User: I want to learn what makes a binder better against this target, a putative pre-16S rRNA nuclease from a bacterium. Here are the two sequences.
Target: MPILSLDYGEKRVGVAVSDPENRVALKRETIVYHNQEKLMQALGRICREEKIERIVIGLPVSLSGKDSRQTKTVRDFAEYVKMKLNQDVVLEDERLTSKEAENSGASDLDSESARLILQTYLDKKSIDVIPDLIGDPD
Starting binder, a 68-residue minibinder: MTEIEQLDAAFEELVENGASKSDLYDNFQMFYERLQKKYSSKKFRKLHKQMVPLLIKYKRKRAAKLNQ

This is the structural model for those sequences.
């Protein structure tokens, strides 16, 4: 079941969805919204159409690691999404992915950030990229 | 050239030219979407299983080049 990632902002939300095998993050169109209810409707449609089983939301933490106003806003948003969409929600530290998106030259930084957040999450879940198929390492 | 050989060549050129990880992902996605439209679901799944190891290979080659 695919995973949806969000780079939450107050006017725009970057979006990415995993492939069916949860190996590679694919960019989707950024959602432009004016109120939370409309945002939930858009996210709900995506979750139904893509059969999303988990939502990963980027968590902006300062370089010092201290919570900020933006950090609290994202935590509150995550709880709202969990309740309104009845979805499993995970927060992913985005400190390195946001800078990498800016350095990539991408024209849509929100969706690029969402893709990098999701790809980092997927890479952490991968145990072994090239398993030893011949011998037991033990 | 086969589809996989084309992707392999595209990744090789990108890494040689100093491309970012995002460039690799963009090229992967372009191939993914094109092949998904071009081939049956069965054929596409087979191609997809071959594309993923290539992406991993070139992410590693890129990282190694940056650490030199």
């Amino acid at each position: 079941m695919p995973i949806l990632s969000l780079d939450y902002g107050e006017k725009r939300v970057g979006v990415a969805v995993s492939d069916p095998e949860n190996r590679v993050a694919l960019k989707r169109e950024t959602i432009v919204y004016h109120n939370q209810e409309k945002l939930m409707q858009a996210l709900g449609r995506i979750c139904r159409e893509e059969k999303i089983e988990r939502i990963v939301i980027g968590l902006p933490v300062s370089l010092s690691g201290k919570d900020s106003r933006q950090t609290k806003t994202v935590r509150d948003f995550a709880e709202y999404v969990k309740m309104k969409l009845n979805q499993d929600v995970v927060l992913e530290d985005e400190r390195l992915t946001s800078k990498e998106a800016e350095n990539s030259g991408a024209s849509d930084l929100d969706s690029e950030s969402a893709r990098l957040i999701l790809q980092t999450y997927l890479d952490k879940k991968s145990i072994d990229v090239i398993p030893d198929l011949i011998g037991d390492p033990d | 050239m086969t589809e996989i050989e084309q992707l392999d060549a595209a990744f090789e050129e990108l890494v040689e030219n100093g491309a970012s990880k995002s460039d690799l992902y963009d090229n992967f996605q372009m191939f993914y979407e094109r092949l998904q439209k071009k081939y049956s679901s069965k054929k596409f799944r087979k191609l997809h299983k071959q594309m993923v190891p290539l992406l991993i290979k070139y992410k590693r080659k890129r990282a190694a080049k940056l650490n030199q």
Where does the binder sit?

Reply: Helices 2 and 3 of the binder cover a mixed patch of the target. Its nonpolar part includes Val24 and Leu26. Around that lie acidic residues (Asp19, Glu21, Glu112, Asp123) and basic ones (Arg23, Lys27, Arg115). From helix 2, the binder's Tyr25, Phe28 and Tyr32 lie against the patch, and Asp26 pairs with target Lys27 and Arg115. From helix 3 come His48, Lys49, Val52, Leu55 and Lys59. No one has measured affinity here: the structures and the binding outcomes alike are computed predictions. The starting design is the first reference, and a swap is carried forward only if it is predicted to beat the reference.

User: The first step is V52I. Characterise its predicted effect on binding to the target.

Reply: Val52, in helix 3, rests against target Arg23. Predicted binding is about unaltered, so the reference keeps Val52. In the model, Ile52 still meets Arg23 and also reaches target Glu21. The two side chains are both nonpolar and differ little in size, which probably explains the small effect.

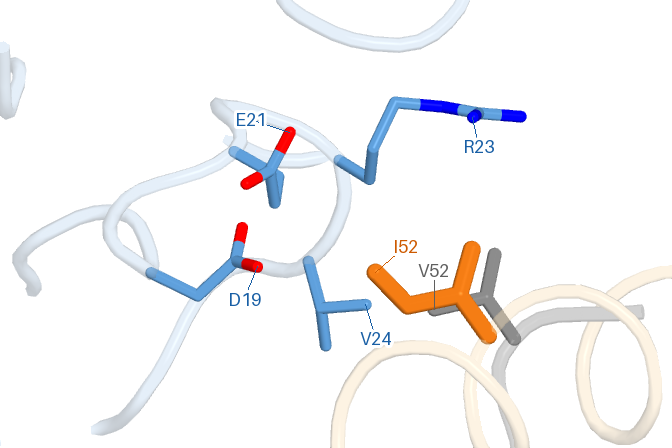
V52I with target residues Asp19, Glu21, Arg23 and Val24; the old side chain is gray, the new one orange and the target blue. Throughout, dashed lines are the polar contacts of just the one model drawn; some don't hold up in repeat predictions, and the text doesn't count them.

User: Next is D26E. I'm tempted to drop it from the panel. Would that mean missing a better predicted binder?

Reply: Asp26, in helix 2, forms salt bridges with target Lys27 and Arg115, though it also sits near the acidic Glu112. Drop it: binding is predicted to decline, and Asp26 stays. Glu26 has no lasting contact with the target in the model. The charge is unchanged, so the likely problem is the longer side chain, which seems not to fit where Asp does.

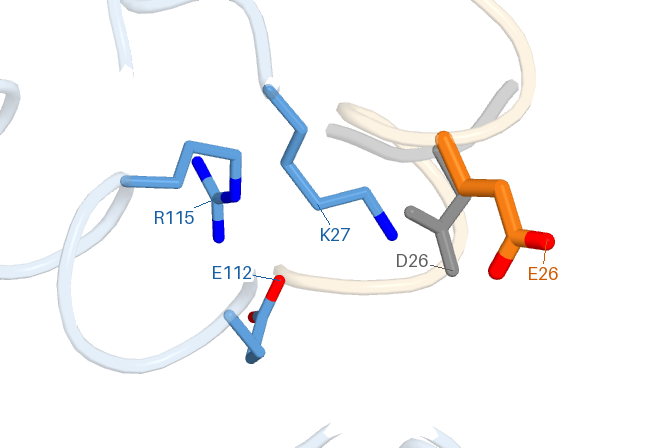
D26E with target residues Lys27, Glu112 and Arg115.

User: Now K21R + H48N. Following this pair, how does the binder compare with the running best in its predicted binding to the target?

Reply: Lys21, in helix 2, has a salt bridge with target Glu100, and His48, in helix 3, hydrogen-bonds to target Asp19. The pair is predicted to bind better than the reference, so both swaps are carried forward. Arg21 now bridges to target Glu100, Asp132 and Asp136, while Asn48 keeps the hydrogen bond to Asp19 and lies closer against it. A compact, neutral Asn may suit that spot, but this step can't divide the credit between the two swaps.

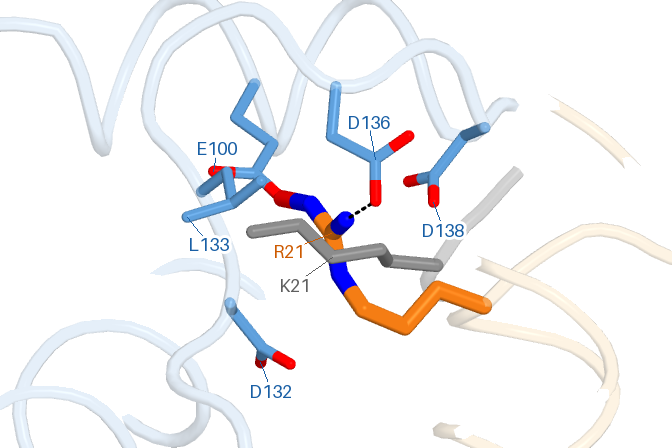
K21R with target residues Glu100, Asp132, Leu133, Asp136 and Asp138.

User: The next step is K59F + L66Q. Is it true, as my colleague thinks, that this variant is predicted to bind the target more poorly than the running best?

Reply: Lys59, in helix 3, is in a salt bridge with target Asp132 in the current reference, and Leu66, further along the helix, only grazes Asp136. Your colleague is right: binding is predicted to be far weaker, and neither swap is kept. Phe59 has only a marginal contact with Asp132, and Gln66 has none that lasts. Losing the positive charge beside an acidic residue is a likely cause, though the two swaps aren't separated.

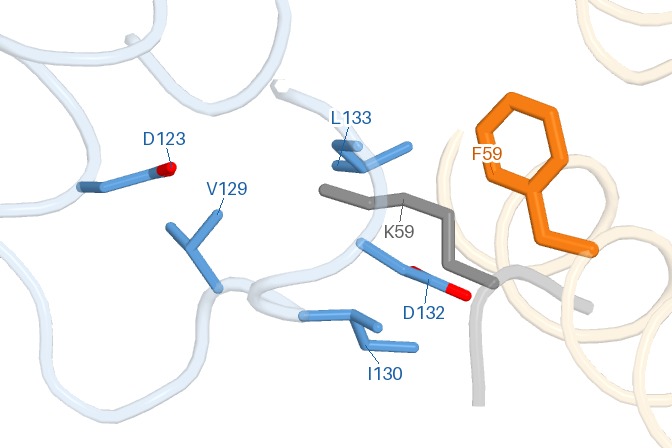
K59F with target residues Asp123, Val129, Ile130, Asp132 and Leu133.

User: Take Y25E. Is it expected to increase the affinity of the binder for the target?

Reply: Tyr25, in helix 2, lies against target Val24, Arg115 and Gln119. No; a large decrease is expected, and Tyr25 stays. Glu25 does gain a salt bridge with Arg115, but it loses Val24 and Gln119 and places a negative charge near target Glu112. The new salt bridge probably can't make up for the lost aromatic surface.

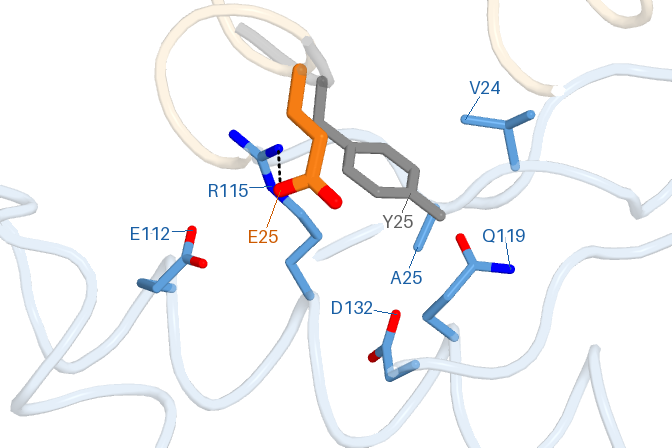
Y25E with target residues Val24, Ala25, Glu112, Arg115, Gln119 and Asp132.

User: Next, L55M. Is the target predicted to be held less tightly after it?

Reply: Leu55, in helix 3, sits against target Val24. No, more tightly, according to the prediction, so Met55 joins the reference. Met55 keeps the contact with Val24, and nearby Asn48 now also meets target Pro20. Met is nonpolar like Leu but more flexible, which may let it settle better here. The contacts change too little to make that firm.

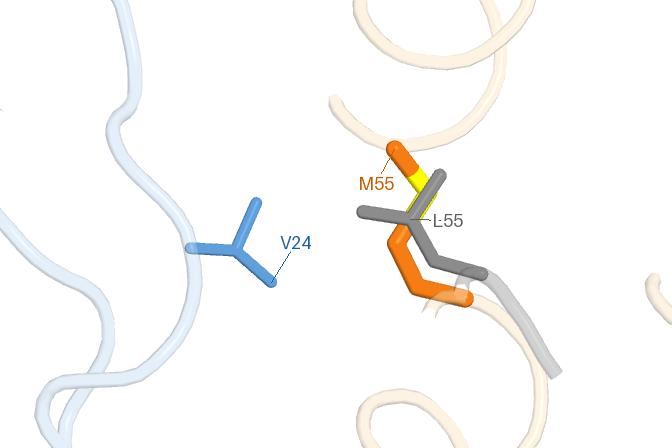
L55M with target residue Val24.

User: The next step is R21E + V52I. Characterise the predicted effect on binding to the target.

Reply: Arg21 has salt bridges with target Glu100, Asp132 and Asp136, and Val52 touches target Glu21 and Arg23. Binding is predicted to improve, and both swaps enter the reference. The binder's new Glu21 has no lasting contact with the target, Ile52 keeps both of Val52's, and the whole binder shifts its pose. Ser22 regains a hydrogen bond to target Glu112 but loses those to Asp138. The contacts don't explain the gain. V52I alone was neutral on the starting design, which hints at position 21 without proving it.

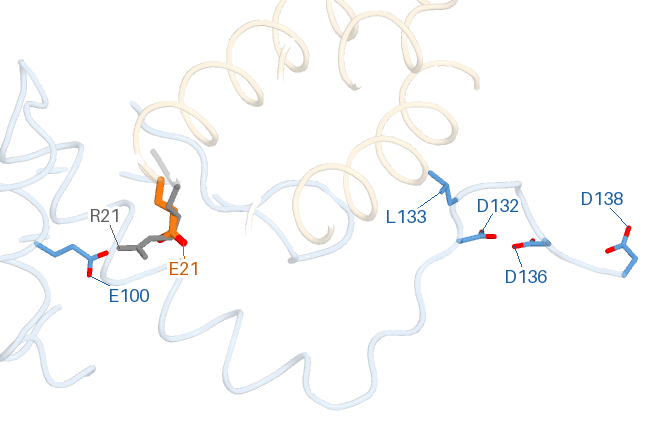
R21E with target residues Glu100, Asp132, Leu133, Asp136 and Asp138.

User: Now N48Y. I'm tempted to drop it from the panel. Would that mean missing a better predicted binder?

Reply: Asn48 hydrogen-bonds to target Asp19 and lies against it. No, drop it; binding is predicted to fall sharply, and Asn48 stays. Tyr48 leans on target Glu21 instead, the Asp19 hydrogen bond is gone, and the binder's Tyr32 loses Pro20. The likely reason is size: Tyr is much bulkier than Asn.

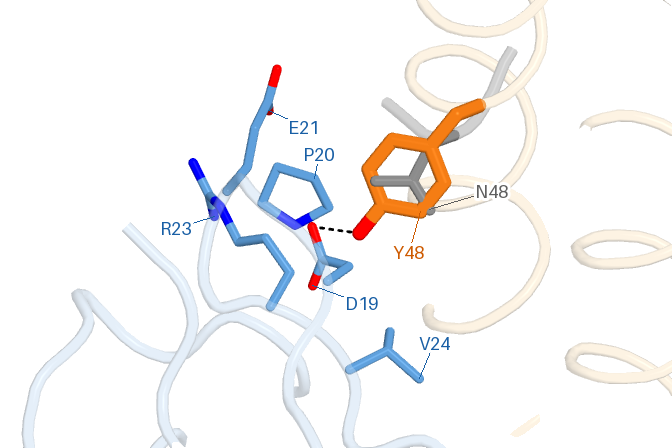
N48Y with target residues Asp19, Pro20, Glu21, Arg23 and Val24.

User: Next is Y25W + K49E. Following it, how does the binder's predicted binding compare with the running best?

Reply: Tyr25 still covers target Val24, Arg115 and Gln119, and Lys49, in helix 3, lies along target Glu21. The pair is predicted to bind far worse than the reference, which stands. The model gives no trustworthy placement for the variant, so there are no new contacts to read. Setting an acidic Glu49 near the target's acidic Glu21 is a plausible fault, but Trp25 could be to blame as well.

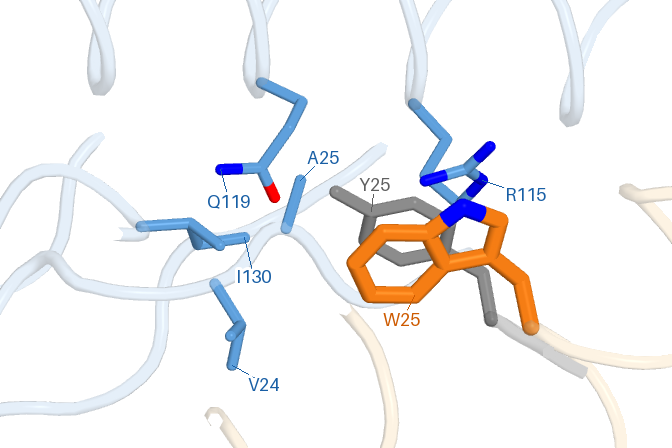
Y25W with target residues Val24, Ala25, Arg115, Gln119 and Ile130.

User: Consider R45A + K59N. My colleague thinks this variant is predicted to bind the target more poorly than the running best. Is that true?

Reply: Arg45, in helix 3, has only slight contact with target Pro20 and Glu21, while Lys59 now forms a salt bridge with target Asp123. Yes, your colleague is right: binding is predicted to be much poorer, and both original residues stay. Neither Ala45 nor Asn59 holds a lasting contact. The lost salt bridge at 59 is the likelier cause, since Arg45 had little to lose, but the swaps came together.

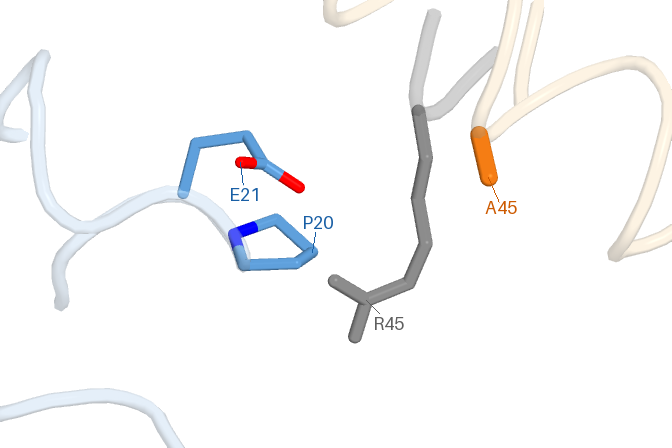
R45A with target residues Pro20 and Glu21.

User: The next step is Y25H + I52E. Is it expected to increase the affinity of the binder for the target?

Reply: Tyr25 has the contacts described before, and Ile52 touches target Glu21 and Arg23. No; a large decrease is expected, and the reference is unchanged. His25 hydrogen-bonds to Arg115 but loses Val24. Glu52 forms a salt bridge with Arg23, yet also sits close to the target's Asp19. Repulsion between those two acids may contribute, though the pair leaves the blame shared.

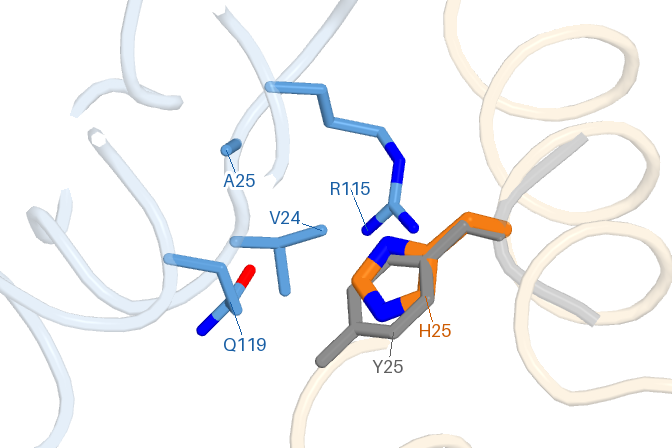
Y25H with target residues Val24, Ala25, Arg115 and Gln119.

User: Now Y25R + F28A. Is the target predicted to be held less tightly after it?

Reply: Tyr25 covers target Val24, Arg115 and Gln119, and Phe28, also in helix 2, covers Val24 and Leu26. Yes, far less tightly, the prediction says, and both aromatics stay. The variant's position on the target can't be modelled with confidence. Together the swaps remove two aromatic side chains from a nonpolar area, which probably costs a good deal; how much each one costs is unknown.

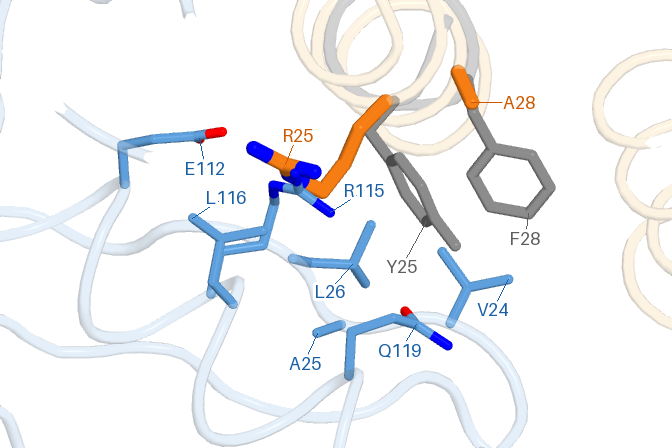
Y25R + F28A, laid onto the earlier design's pose, with target residues Val24, Ala25, Leu26, Glu112, Arg115, Leu116 and Gln119.

User: Next, E3D + N48H. Characterise the predicted effect on binding to the target.

Reply: Glu3, in helix 1, has no lasting contact with the target, while Asn48 holds Asp19. Binding is predicted to suffer badly, and neither swap is kept. Asp3 is as detached as Glu3 was. His48 keeps the hydrogen bond to Asp19 and also meets target Glu21, where Ile52 loses its place. The larger His may crowd its neighbour, but the contacts alone hardly account for so big a drop.

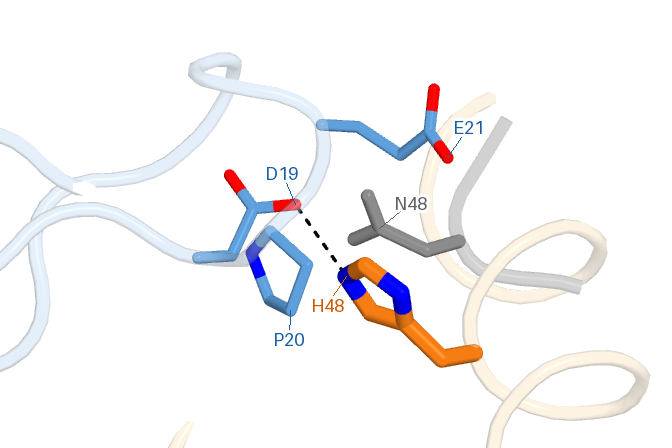
N48H with target residues Asp19, Pro20 and Glu21.

User: The next step is N48K. I'm tempted to drop it from the panel. Would that mean missing a better predicted binder?

Reply: Asn48 makes its hydrogen bond to target Asp19, with acidic Glu21 nearby. No, drop it; a large loss of binding is predicted, and Asn48 remains. Lys48 does form salt bridges with both Asp19 and Glu21. Meanwhile Tyr32 loses Pro20, and both Lys49 and Ile52 lose Glu21. The long side chain seems to displace its neighbours, at a cost the new charge pairs probably don't repay.

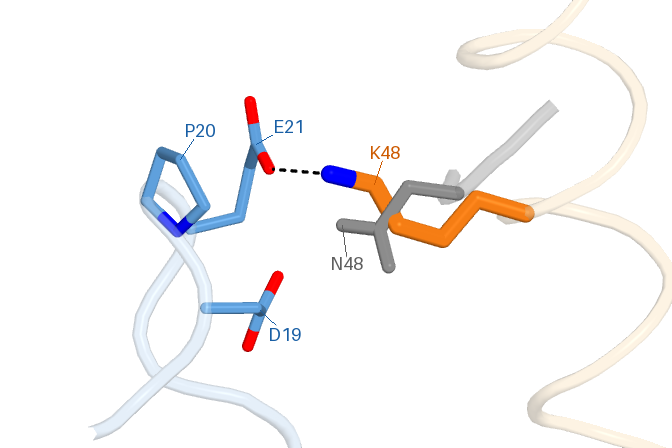
N48K with target residues Asp19, Pro20 and Glu21.

User: Now Y32N + K49M. Following it, how does the binder's predicted binding compare with the running best?

Reply: Tyr32, in helix 2, lies over target Asp19, Pro20 and Leu26, and Lys49 runs along Glu21. The variant is predicted to bind far worse than the reference, which keeps both residues. Again the model offers no reliable placement. Asn is small and polar, so it probably can't cover Pro20 and Leu26 as Tyr does, though K49M may share the fault.

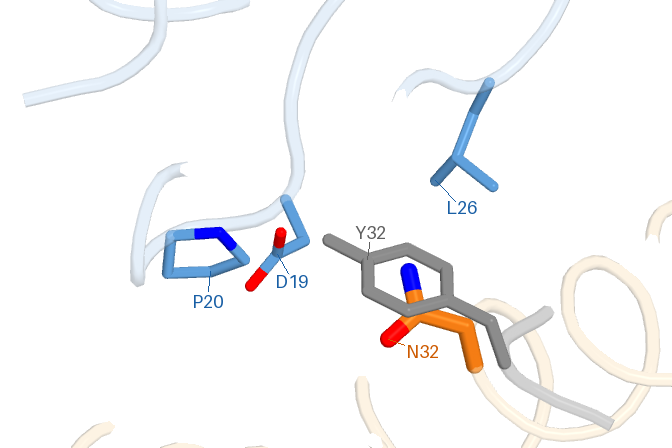
Y32N with target residues Asp19, Pro20 and Leu26.

User: Take P53A. Is it true, as my colleague thinks, that this variant is predicted to bind the target more poorly than the running best?

Reply: Pro53, in helix 3, rests against target Leu133. No, binding is predicted to be comparable, and the reference keeps Pro53. Ala53 has no lasting contact with the target, probably because it is smaller, so the touch on Leu133 appears to matter little.

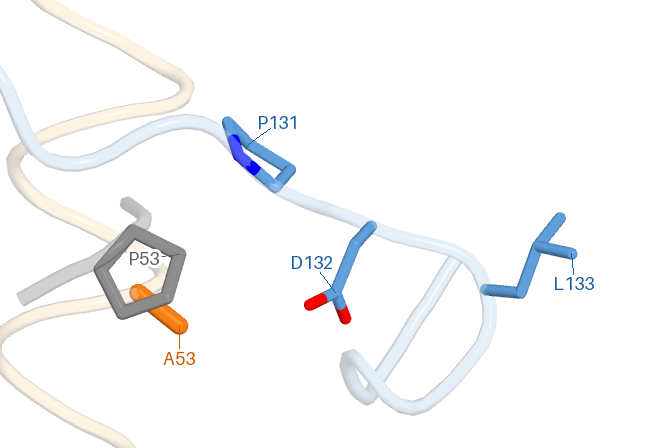
P53A with target residues Pro131, Asp132 and Leu133.

User: Next is N48T + K49R. Is it expected to increase the affinity of the binder for the target?

Reply: Asn48 hydrogen-bonds to target Asp19, and Lys49 lies against Glu21. No; a large decrease is expected, and neither swap is kept. Arg49 still meets Glu21, but Thr48 has only a trace of contact with Asp19. The lost hydrogen bond is the likelier cause, without being isolated from K49R.

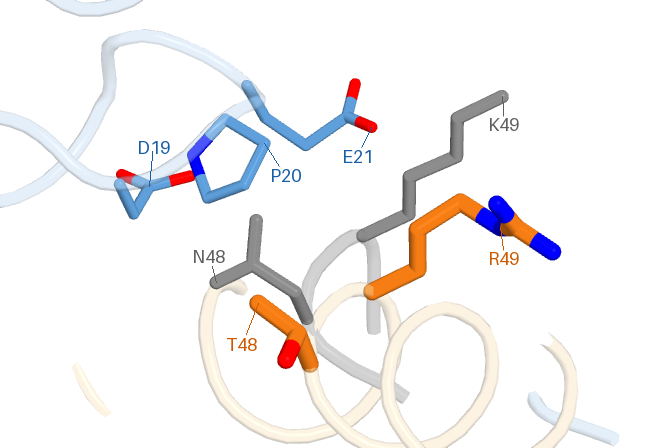
N48T + K49R with target residues Asp19, Pro20 and Glu21.

User: Now N48H by itself. Is the target predicted to be held less tightly after it?

Reply: Asn48 has the same Asp19 contacts as before. Yes, far less tightly, by prediction, and Asn48 stays. His48 again keeps the hydrogen bond and adds target Glu21, while Lys49 and Ile52 both lose their contact with Glu21. Crowding by the larger ring is a fair guess. This step shows that His48 is enough to bring the predicted harm without E3D.

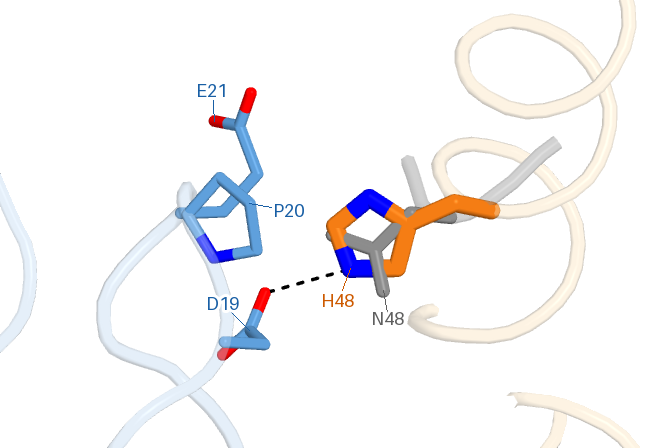
N48H with target residues Asp19, Pro20 and Glu21.

User: Which design stands as the best overall?

Reply: The one reached with R21E + V52I. It differs from the start by K21E, H48N, V52I and L55M, and is predicted to bind far better.
Best design: MTEIEQLDAAFEELVENGASESDLYDNFQMFYERLQKKYSSKKFRKLNKQMIPLMIKYKRKRAAKLNQ

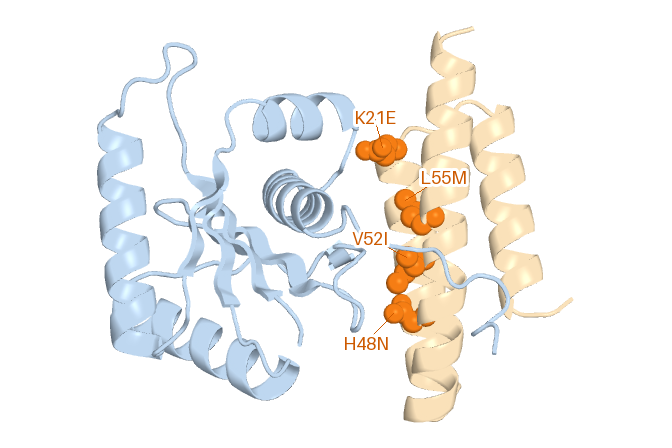
The whole complex, with the target pale blue, the binder pale orange and the side chains that differ from the start shown as orange spheres.

User: So what does this target want from a binder?

Reply: The predictions favor an aromatic helix 2 laid over the target's Val24 and Leu26. Keep Tyr25: Glu alone is predicted to do great harm there, and Trp, His and Arg also fare badly in the predictions, each alongside another swap. Phe28 and Tyr32 look important for the same nonpolar cover, though each was tested only in a pair. Keep Asp26 facing Lys27, since even Glu is predicted to be worse.

On helix 3, position 48 wants a compact, neutral side chain that can hydrogen-bond to Asp19, and Asn is the best found. Tyr, Lys and His are each predicted to do great harm alone, so neither a matching charge nor a kept hydrogen bond is enough. Thr fares no better, but it came together with K49R. Position 52 accepts Val or Ile; Glu is doubtful there, having been tried only with Y25H. Met is favored over Leu at 55, for reasons the contacts leave unclear.

Positive charge looks useful at 59, near Asp123, and perhaps at 49, near Glu21, but every swap at those two positions came with another. Position 21 is a caution: its salt bridges look valuable, yet the best design does without them. Position 53 tolerates Ala.

Above all, the predictions favor avoiding bulk at 48 and an acid at 25, and not judging a swap by the contacts it adds without checking what its neighbours lose.